# Mutations in an antibody Fv directed at chorismate mutase

A histidine on a helix of *Rhodococcus* chorismate mutase lies where the heavy and light chains of an antibody Fv meet, touching both. The structures and mutational effects described here are computational predictions, assessed at the interface, and none is measured.

Target sequence: MTAVAEPGTTDSELPRLRADIDGLDAELLAVVRRRIALERRIGQLRVGTGAPRVTHAHDMSVIRRYAAELGEDGTALALVLLRLR

Starting Fv: VH: EVQLVESGGGLVQPGGSLRLSCAASGFDKDSSNTNWVRQAPGKGLEWVGQIIIFKDLETTHYAESVKGRFTISRDDSKNSLYLQMNSLKTEDTAVYYCARGDIYSSGVMEYWGQGTTVTVSS VL: DIVMTQTPLSLSVTPGQPASISCKSSQSLLYSDGYTYFNWVLQKPGQSPQRLIYEASNRDSGVPDRFSGSGSGTDFTLKISRVEAEDVGVYYCMQFIDDPTFGQGTKLEIK

Predicted complex (target, then binder):
């Protein structure tokens, strides 16, 4: 299915929207990297006190939160994020 | 109708290895939280480890007493779970259960299998 | 590790009478997500464990309404309003806010 775009506005709007997405992806990746760093620091502090690196409640809370917002895709995203740490 | 069946238990010498299986039917094969729990003769329940599965993604966690010696894995062809036990000790002697539910907190250890007996002895 | 302490460890009850089992955790089981990471498990003689109560107070499907769970934070209670012969077994409390741990068990018998 293809949408017919308005002449003139499509030529400038499509490249602009793609640039906007590129900017959003840069922001998303930056936030993910910061989240990874924070999770690793939390894990290091816990191991340093003899505690397990991760907690079960935290993991289930993340899964529940992401699933509530994004359904099954949220569950998958949550598991990827938990795996990245 | 759901069912969990553990198998693969037996007699093994200290330092040996054994692989337990957990066969599941009636469960969502793409989304689950499965825990291995053991019970030494005349004793209470002790958690061993878990695997959380969502489609082709998975995470595992292990009790400190078995970390580095036990590994939980899955068989893509049969939707079965395994507990690989290496460097076995007499303290590992127990009935081993798999307990499964969905990946949410309300699903933790919702259903239990019948158990399989592991004896580690000379 | 989070220590789960059950009292009593053994309970002998006349059929039709109430029973109460207490479980205390060494740390709060209420997480910042608002959920309580606490379950009750029953092991009947010669059987595998079965989940009885999840998230402190919710009965699993097929569990009679004479069973009720209550409590929050560190102190939890399982009550049976009228004990029946089929209720015999060992009752375990458990936490899963961290690596799961179980109480020592409470053996319920009919006298």
């Amino acid at each position: 299915m293809t949408a017919v775009a308005e002449p003139g506005t499509t030529d400038s709007e499509l490249p602009r929207l793609r640039a906007d997405i590129d900017g959003l992806d840069a922001e998303l990746l930056a936030v993910v990297r910061r989240r990874i760093a924070l999770e690793r620091r939390i894990g290091q502090l816990r191991v340093g006190t003899g505690a397990p690196r991760v907690t079960h409640a935290h993991d289930m809370s993340v899964i529940r939160r992401y699933a509530a917002e994004l359904g099954e895709d949220g569950t998958a995203l949550a598991l990827v994020l938990l795996r990245l740490r | 109708e759901v069912q969990l069946v553990e198998s693969g238990g037996g007699l093994v010498q200290p330092g040996g290895s054994l692989r337990l299986s957990c066969a599941a039917s009636g469960f969502d094969k793409d989304s689950s939280n499965t825990n291995w729990v053991r019970q030494a003769p005349g004793k209470g329940l002790e958690w061993v480890g878990q695997i959380i599965i969502f489609k082709d993604l998975e995470t595992t966690h292990y009790a400190e007493s078995v970390k580095g010696r036990f590994t939980i894995s899955r068989d893509d062809s049969k939707n079965s779970l395994y507990l690989q036990m290496n460097s076995l000790k007499t303290e590992d002697t127990a009935v081993y259960y798999c307990a499964r539910g969905d990946i949410y907190s309300s699903g933790v250890m919702e259903y239990w299998g019948q158990g399989t007996t592991v004896t580690v002895s000379s | 590790d989070i220590v789960m302490t059950q009292t009593p460890l053994s309970l002998s009850v006349t059929p039709g009478q109430p029973a109460s089992i207490s479980c205390k955790s060494s740390q709060s089981l209420l997480y910042s997500d608002g959920y309580t990471y606490f379950n009750w498990v029953l092991q009947k003689p010669g059987q595998s464990p079965q989940r009885l109560i999840y998230e402190a107070s919710n009965r699993d499907s097929g569990v009679p309404d004479r069973f009720s769970g209550s409590g929050s934070g560190t102190d939890f209670t399982l009550k049976i309003s009228r004990v029946e012969a089929e209720d015999v077994g060992v009752y375990y409390c458990m936490q899963f806010i961290d690596d799961p741990t179980f109480g020592q068990g409470t053996k319920l018998e009919i006298k």

Numbering is sequential along each chain. Binder residues are marked heavy or light, and unmarked residues belong to the target.

## Light Tyr37 to Lys and light Asp99 to Ser

Bearing these substitutions, the binder is predicted to bind far less strongly than the starting design. Originally, light Tyr37 in CDR-L1 rests against Ala57 and Met60, while light Asp99 in CDR-L3 touches Pro52 and hydrogen-bonds to His56. The variant cannot be placed reliably, so its contacts are unknown.

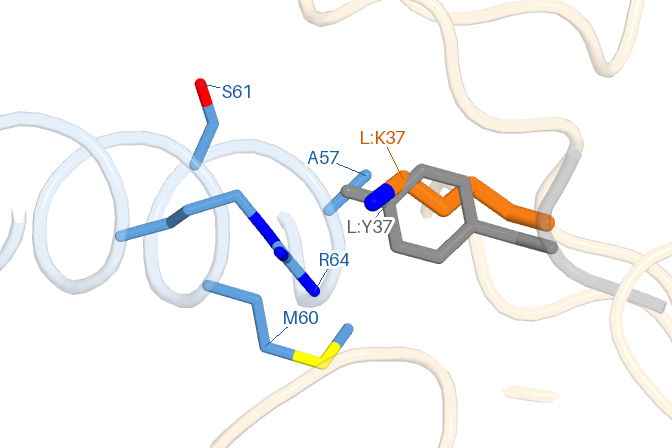
Light Tyr37 to Lys near Ala57 and Met60, with the old side chain gray, the new one orange and target residues blue. In every panel, a dashed line is a polar contact in that particular model; the text counts only contacts that most of the models share.

## Heavy Ile103 to Trp and light Pro100 to Tyr

As I read the predictions, this pair is a loss for binding. In the starting design, heavy Ile103 in CDR-H3 meets Ile63 and Thr75, and light Pro100 in CDR-L3 meets His56. The larger rings may crowd these sites, although the modelled pose is too uncertain to tell.

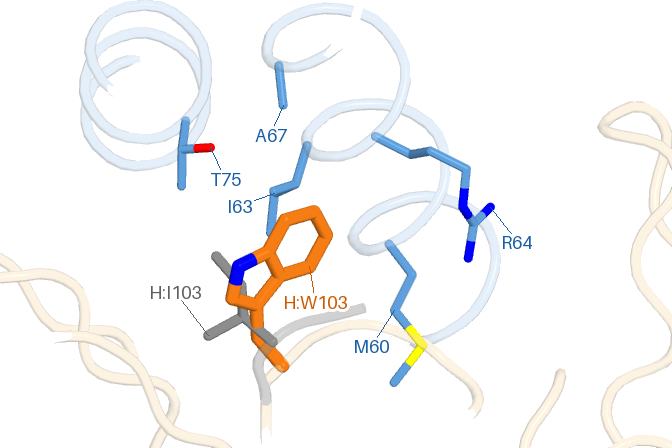
Heavy Ile103 to Trp near Ile63 and Thr75.

## Heavy Phe54 to Leu and light Phe96 to Ile

Within the binder, these changes leave predicted affinity about the same, and the starting design remains the running best. Heavy Leu54 in CDR-H2 preserves the contacts with Glu72, Thr75, Ala76 and Leu79, suggesting that an aliphatic side chain can replace the ring. In CDR-L3, light Ile96 touches His56 instead of Met60.

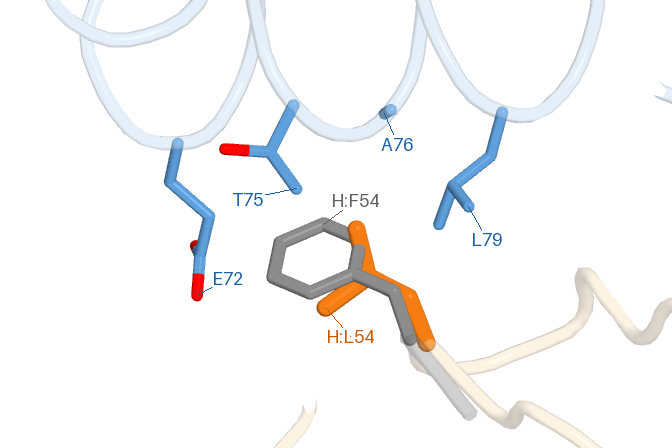
Heavy Phe54 to Leu near Glu72, Thr75, Ala76 and Leu79.

## Light Tyr35 to Leu and light Phe96 to Leu

This pair merits a look because it improves predicted binding, giving a new running best. Light Leu35 in CDR-L1 still lies against Arg64 but loses the tyrosine's hydrogen bond. Light Leu96 leaves Met60 and only grazes His56 and Ala57. These sparser contacts do not explain the gain.

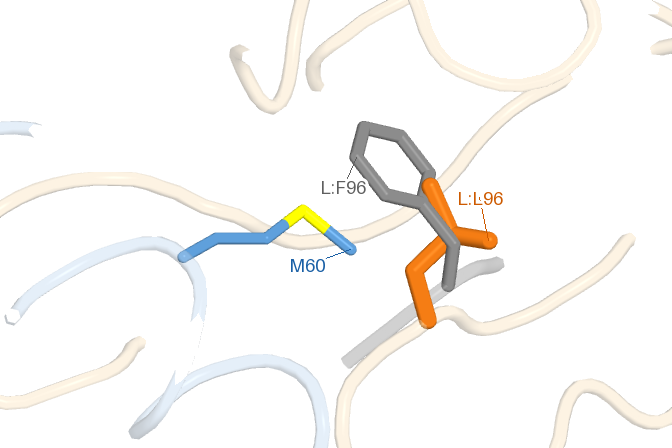
Light Phe96 to Leu near Met60.

## Heavy Glu58 to Tyr and light Leu35 to Tyr

With these substitutions, the binder is expected to bind more strongly, and both are carried forward. Heavy position 58 in CDR-H2 only brushes Arg83 before and after, and the restored light Tyr35 leans on Arg64 as leucine does. Elsewhere, heavy Tyr104 gains contact with Ile63, while light Asp99 loses its hydrogen bond to His56. Neither mutation can be credited alone.

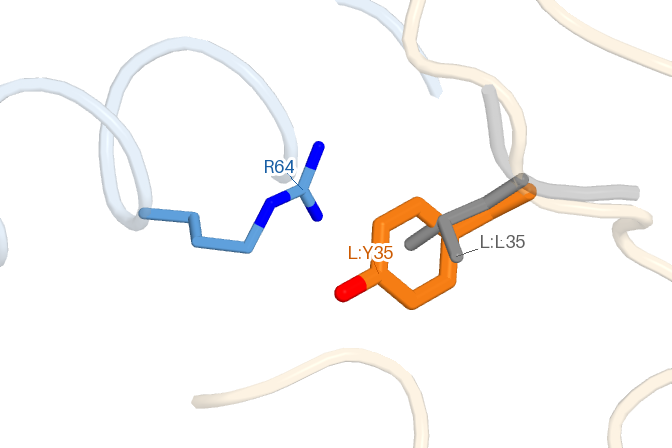
Light Leu35 to Tyr near Arg64.

## Light Asp33 to His and light Ile97 to Asn

I read this pair as a large loss for predicted binding. In the running best, light Asp33 in CDR-L1 touches Ser61 and forms a salt bridge with Arg64, while light Ile97 in CDR-L3 makes main-chain hydrogen bonds with His56 and Ala57. Removing the negative charge may be costly, but the variant has no dependable pose to support this.

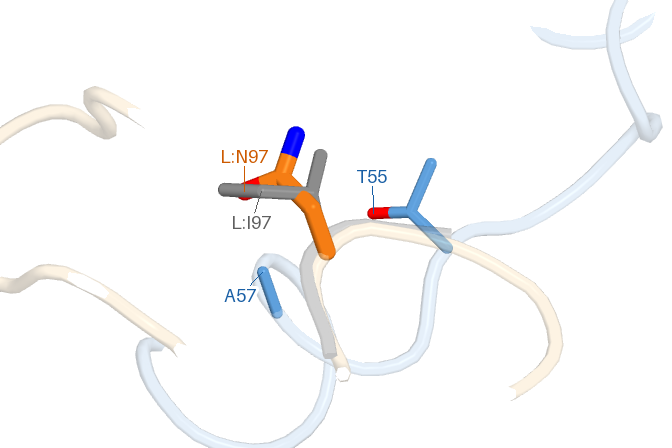
Light Ile97 to Asn near Thr55 and Ala57.

## Heavy Phe54 to Thr and heavy Leu57 to Phe

Within CDR-H2, these changes sharply decrease predicted affinity. Heavy Thr54 hydrogen-bonds to Glu72, against which the ring had rested, and heavy Lys55 shifts its salt bridge from Glu72 to Asp73. Heavy Phe57 retains Ala76 and Val80 but loses Leu79. A small polar residue probably covers this largely nonpolar helix face poorly.

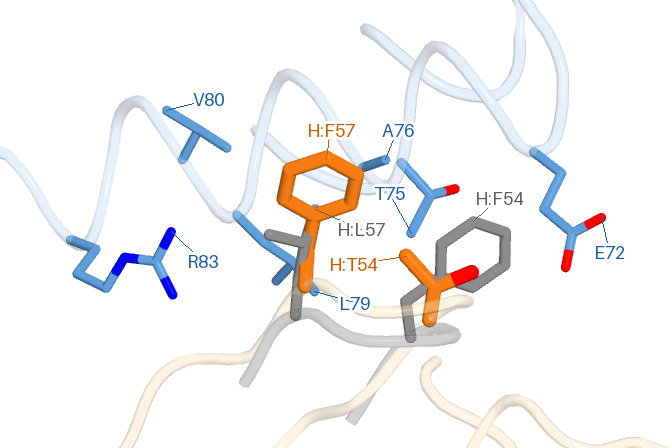
Heavy Phe54 to Thr and heavy Leu57 to Phe near Glu72, Ala76, Leu79 and Val80.

## Heavy Leu57 to Phe and light Tyr37 to Ala

This variant deserves attention because it impairs modelled binding. Heavy Phe57 here keeps the leucine's contacts with Ala76, Leu79 and Val80, whereas light Ala37 no longer reaches Ala57 or Met60. The missing tyrosine ring is the likelier cause, though CDR-H3 also loses contact with Ile63.

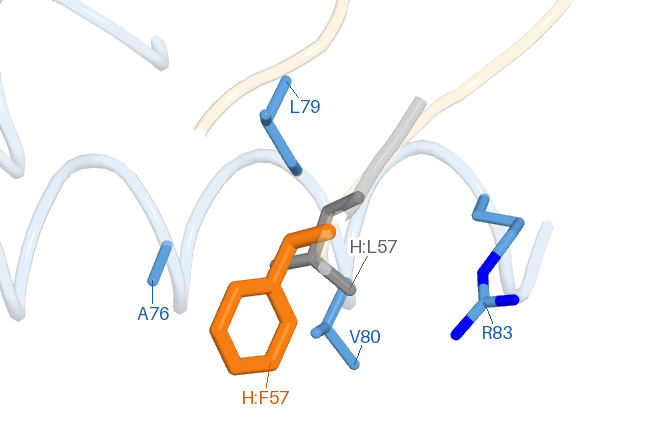
Heavy Leu57 to Phe near Ala76, Leu79 and Val80.

## Heavy Ile103 to Val and heavy Met109 to Phe

Bearing these CDR-H3 substitutions, the binder is predicted to bind about as strongly, and neither is kept. The shorter heavy Val103 merely skims Ile63, against which isoleucine sits, while heavy Tyr104 gains a possibly compensating hydrogen bond to Thr75. Heavy position 109 makes no lasting target contact with either side chain.

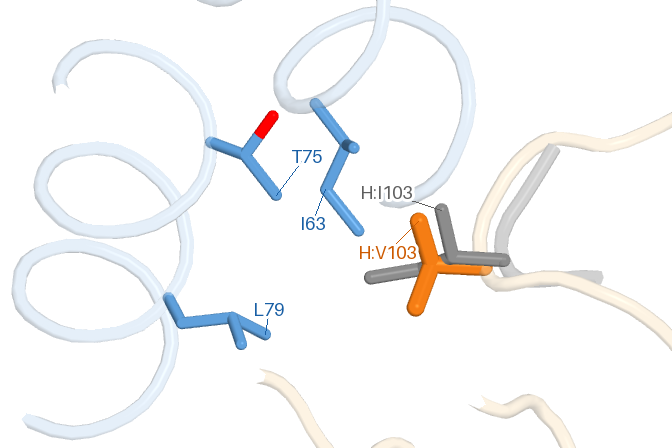
Heavy Ile103 to Val near Ile63 and Thr75.

## Heavy Asn33 to Leu and light Ile97 to Tyr

As I see it, this pair is a gain for predicted binding, and it becomes the running best. In CDR-H1, heavy Leu33 settles against Met60, which asparagine scarcely reaches. Light Tyr97 keeps the main-chain bonds with His56 and Ala57 and adds packing against Thr55 and Ala57. Both plausibly bury more nonpolar surface, but their contributions cannot be separated.

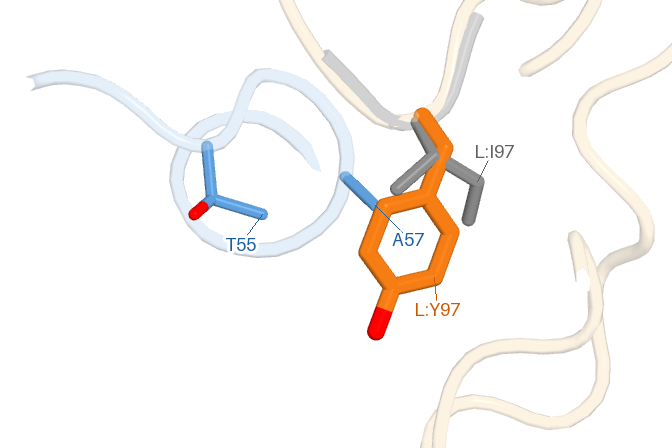
Light Ile97 to Tyr near Thr55 and Ala57.

## Heavy Tyr58 to Ala and light Leu96 to Phe

Within the binder, these changes decrease computed affinity. Heavy Ala58, like tyrosine, hardly engages Arg83. Light Phe96 regains Met60, but heavy Leu33 loses it, which suggests that the two side chains compete for the same methionine.

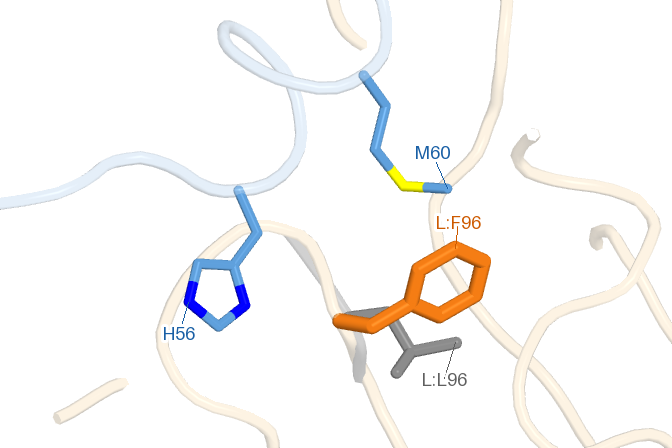
Light Leu96 to Phe near His56 and Met60.

## Heavy Tyr58 to Ala and light Tyr97 to Leu

This pair is worth examining because it weakens predicted binding. Light Leu97 trades Thr55 for Val54 and loses the main-chain bond with His56, while keeping that with Ala57. Heavy Ala58 again stays at the fringe of Arg83, but it is shared with the preceding variant and may contribute to both losses.

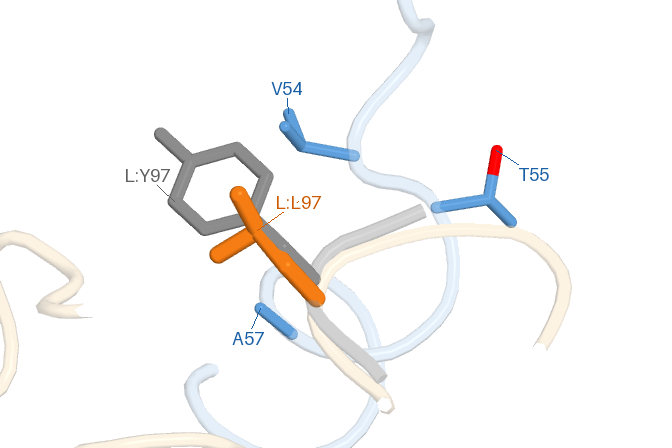
Light Tyr97 to Leu near Val54, Thr55 and Ala57.

## Heavy Thr59 to Asp and light Tyr37 to Leu

Carrying these substitutions, the binder is expected to bind far less strongly. Heavy Asp59 in CDR-H2 keeps Arg83 but loses Leu82, and forms no salt bridge. In the running best, light Tyr37 touches His56 and Ala57 and hydrogen-bonds to Arg64. Leucine, shorter and lacking a hydroxyl, retains only Ala57.

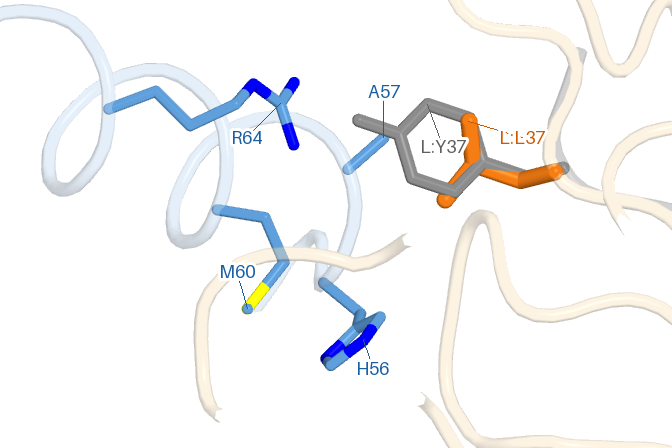
Light Tyr37 to Leu near His56, Ala57 and Arg64.

## Heavy Phe54 to Thr and light Tyr97 to His

On my reading, this pair is a large loss for modelled binding. Heavy Thr54 gives up Glu72, and neighbouring heavy Leu57 loses Leu79. Light His97 preserves the main-chain bonds but no longer covers Thr55. The repeated loss with threonine at heavy position 54 suggests a need for hydrophobic bulk, although that mutation is never tested alone.

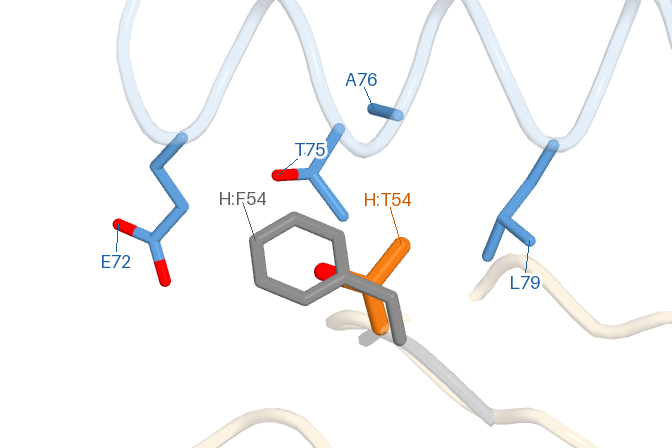
Heavy Phe54 to Thr near Glu72, Thr75, Ala76 and Leu79.

## Light Tyr35 to Thr and light Asp99 to Gly

Within the light chain, these changes greatly decrease predicted affinity. Light Thr35 scarcely reaches Arg64, against which tyrosine lies, and light Gly99 leaves Pro52 and only grazes Val54. Heavy Tyr104 also loses its backbone hydrogen bond to Arg64. Both mutations remove contact surface, and glycine may additionally loosen CDR-L3.

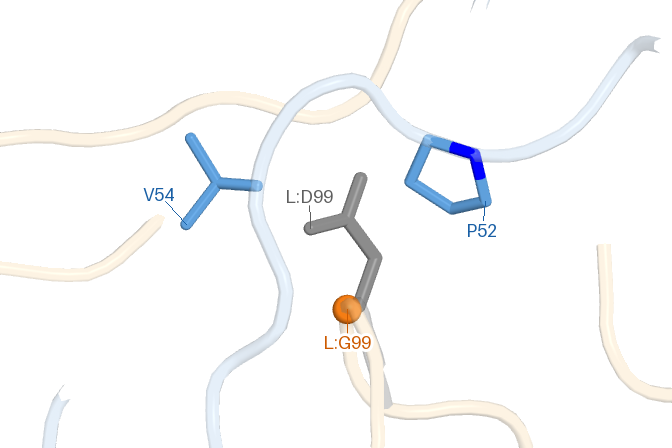
Light Asp99 to Gly near Pro52 and Val54.

## Heavy Leu33 and Tyr58 with light Leu96 and Tyr97

The overall best design combines heavy Asn33 to Leu, heavy Glu58 to Tyr, light Phe96 to Leu and light Ile97 to Tyr. Its interface is confidently modelled, and its predicted binding is far better than that of the starting design.

Final Fv: VH: EVQLVESGGGLVQPGGSLRLSCAASGFDKDSSLTNWVRQAPGKGLEWVGQIIIFKDLYTTHYAESVKGRFTISRDDSKNSLYLQMNSLKTEDTAVYYCARGDIYSSGVMEYWGQGTTVTVSS VL: DIVMTQTPLSLSVTPGQPASISCKSSQSLLYSDGYTYFNWVLQKPGQSPQRLIYEASNRDSGVPDRFSGSGSGTDFTLKISRVEAEDVGVYYCMQLYDDPTFGQGTKLEIK

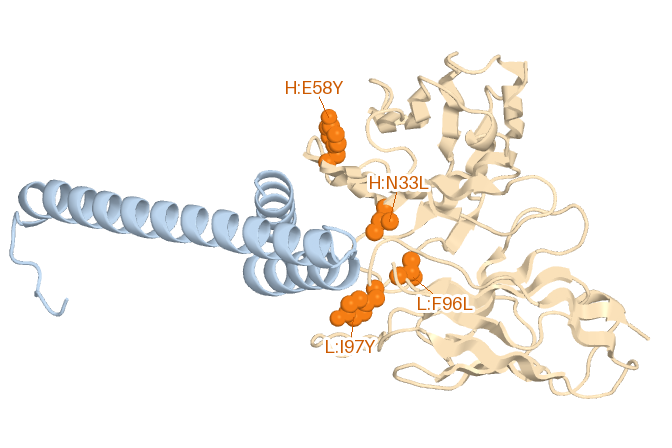
The final complex, with the target pale blue, the binder pale orange and side chains that differ from the start as orange spheres.

The predictions favor hydrophobic cover for the helix face around Ala76 and Leu79, supplied by heavy Leu57 and by phenylalanine or leucine at heavy position 54. Near Met60 they favor leucine at both heavy position 33 and light position 96. Tyrosines carry much of the remaining interface: light Tyr97 along Thr55 to Ala57, light Tyr35 and light Tyr37 at Arg64, and heavy Tyr104 across Ile63, Ala67 and Thr75. Heavy Tyr58 is retained, though its contacts do not show a clear role.

Complementary charges complete the modelled site, pairing heavy Lys55 with Glu72, light Asp33 with Arg64 and light Asp98 with Arg46. With the caution that all mutations come in pairs, the predictions argue against replacing light Tyr37, removing the aspartates at light positions 33 and 99, or placing threonine at heavy position 54 or light position 35.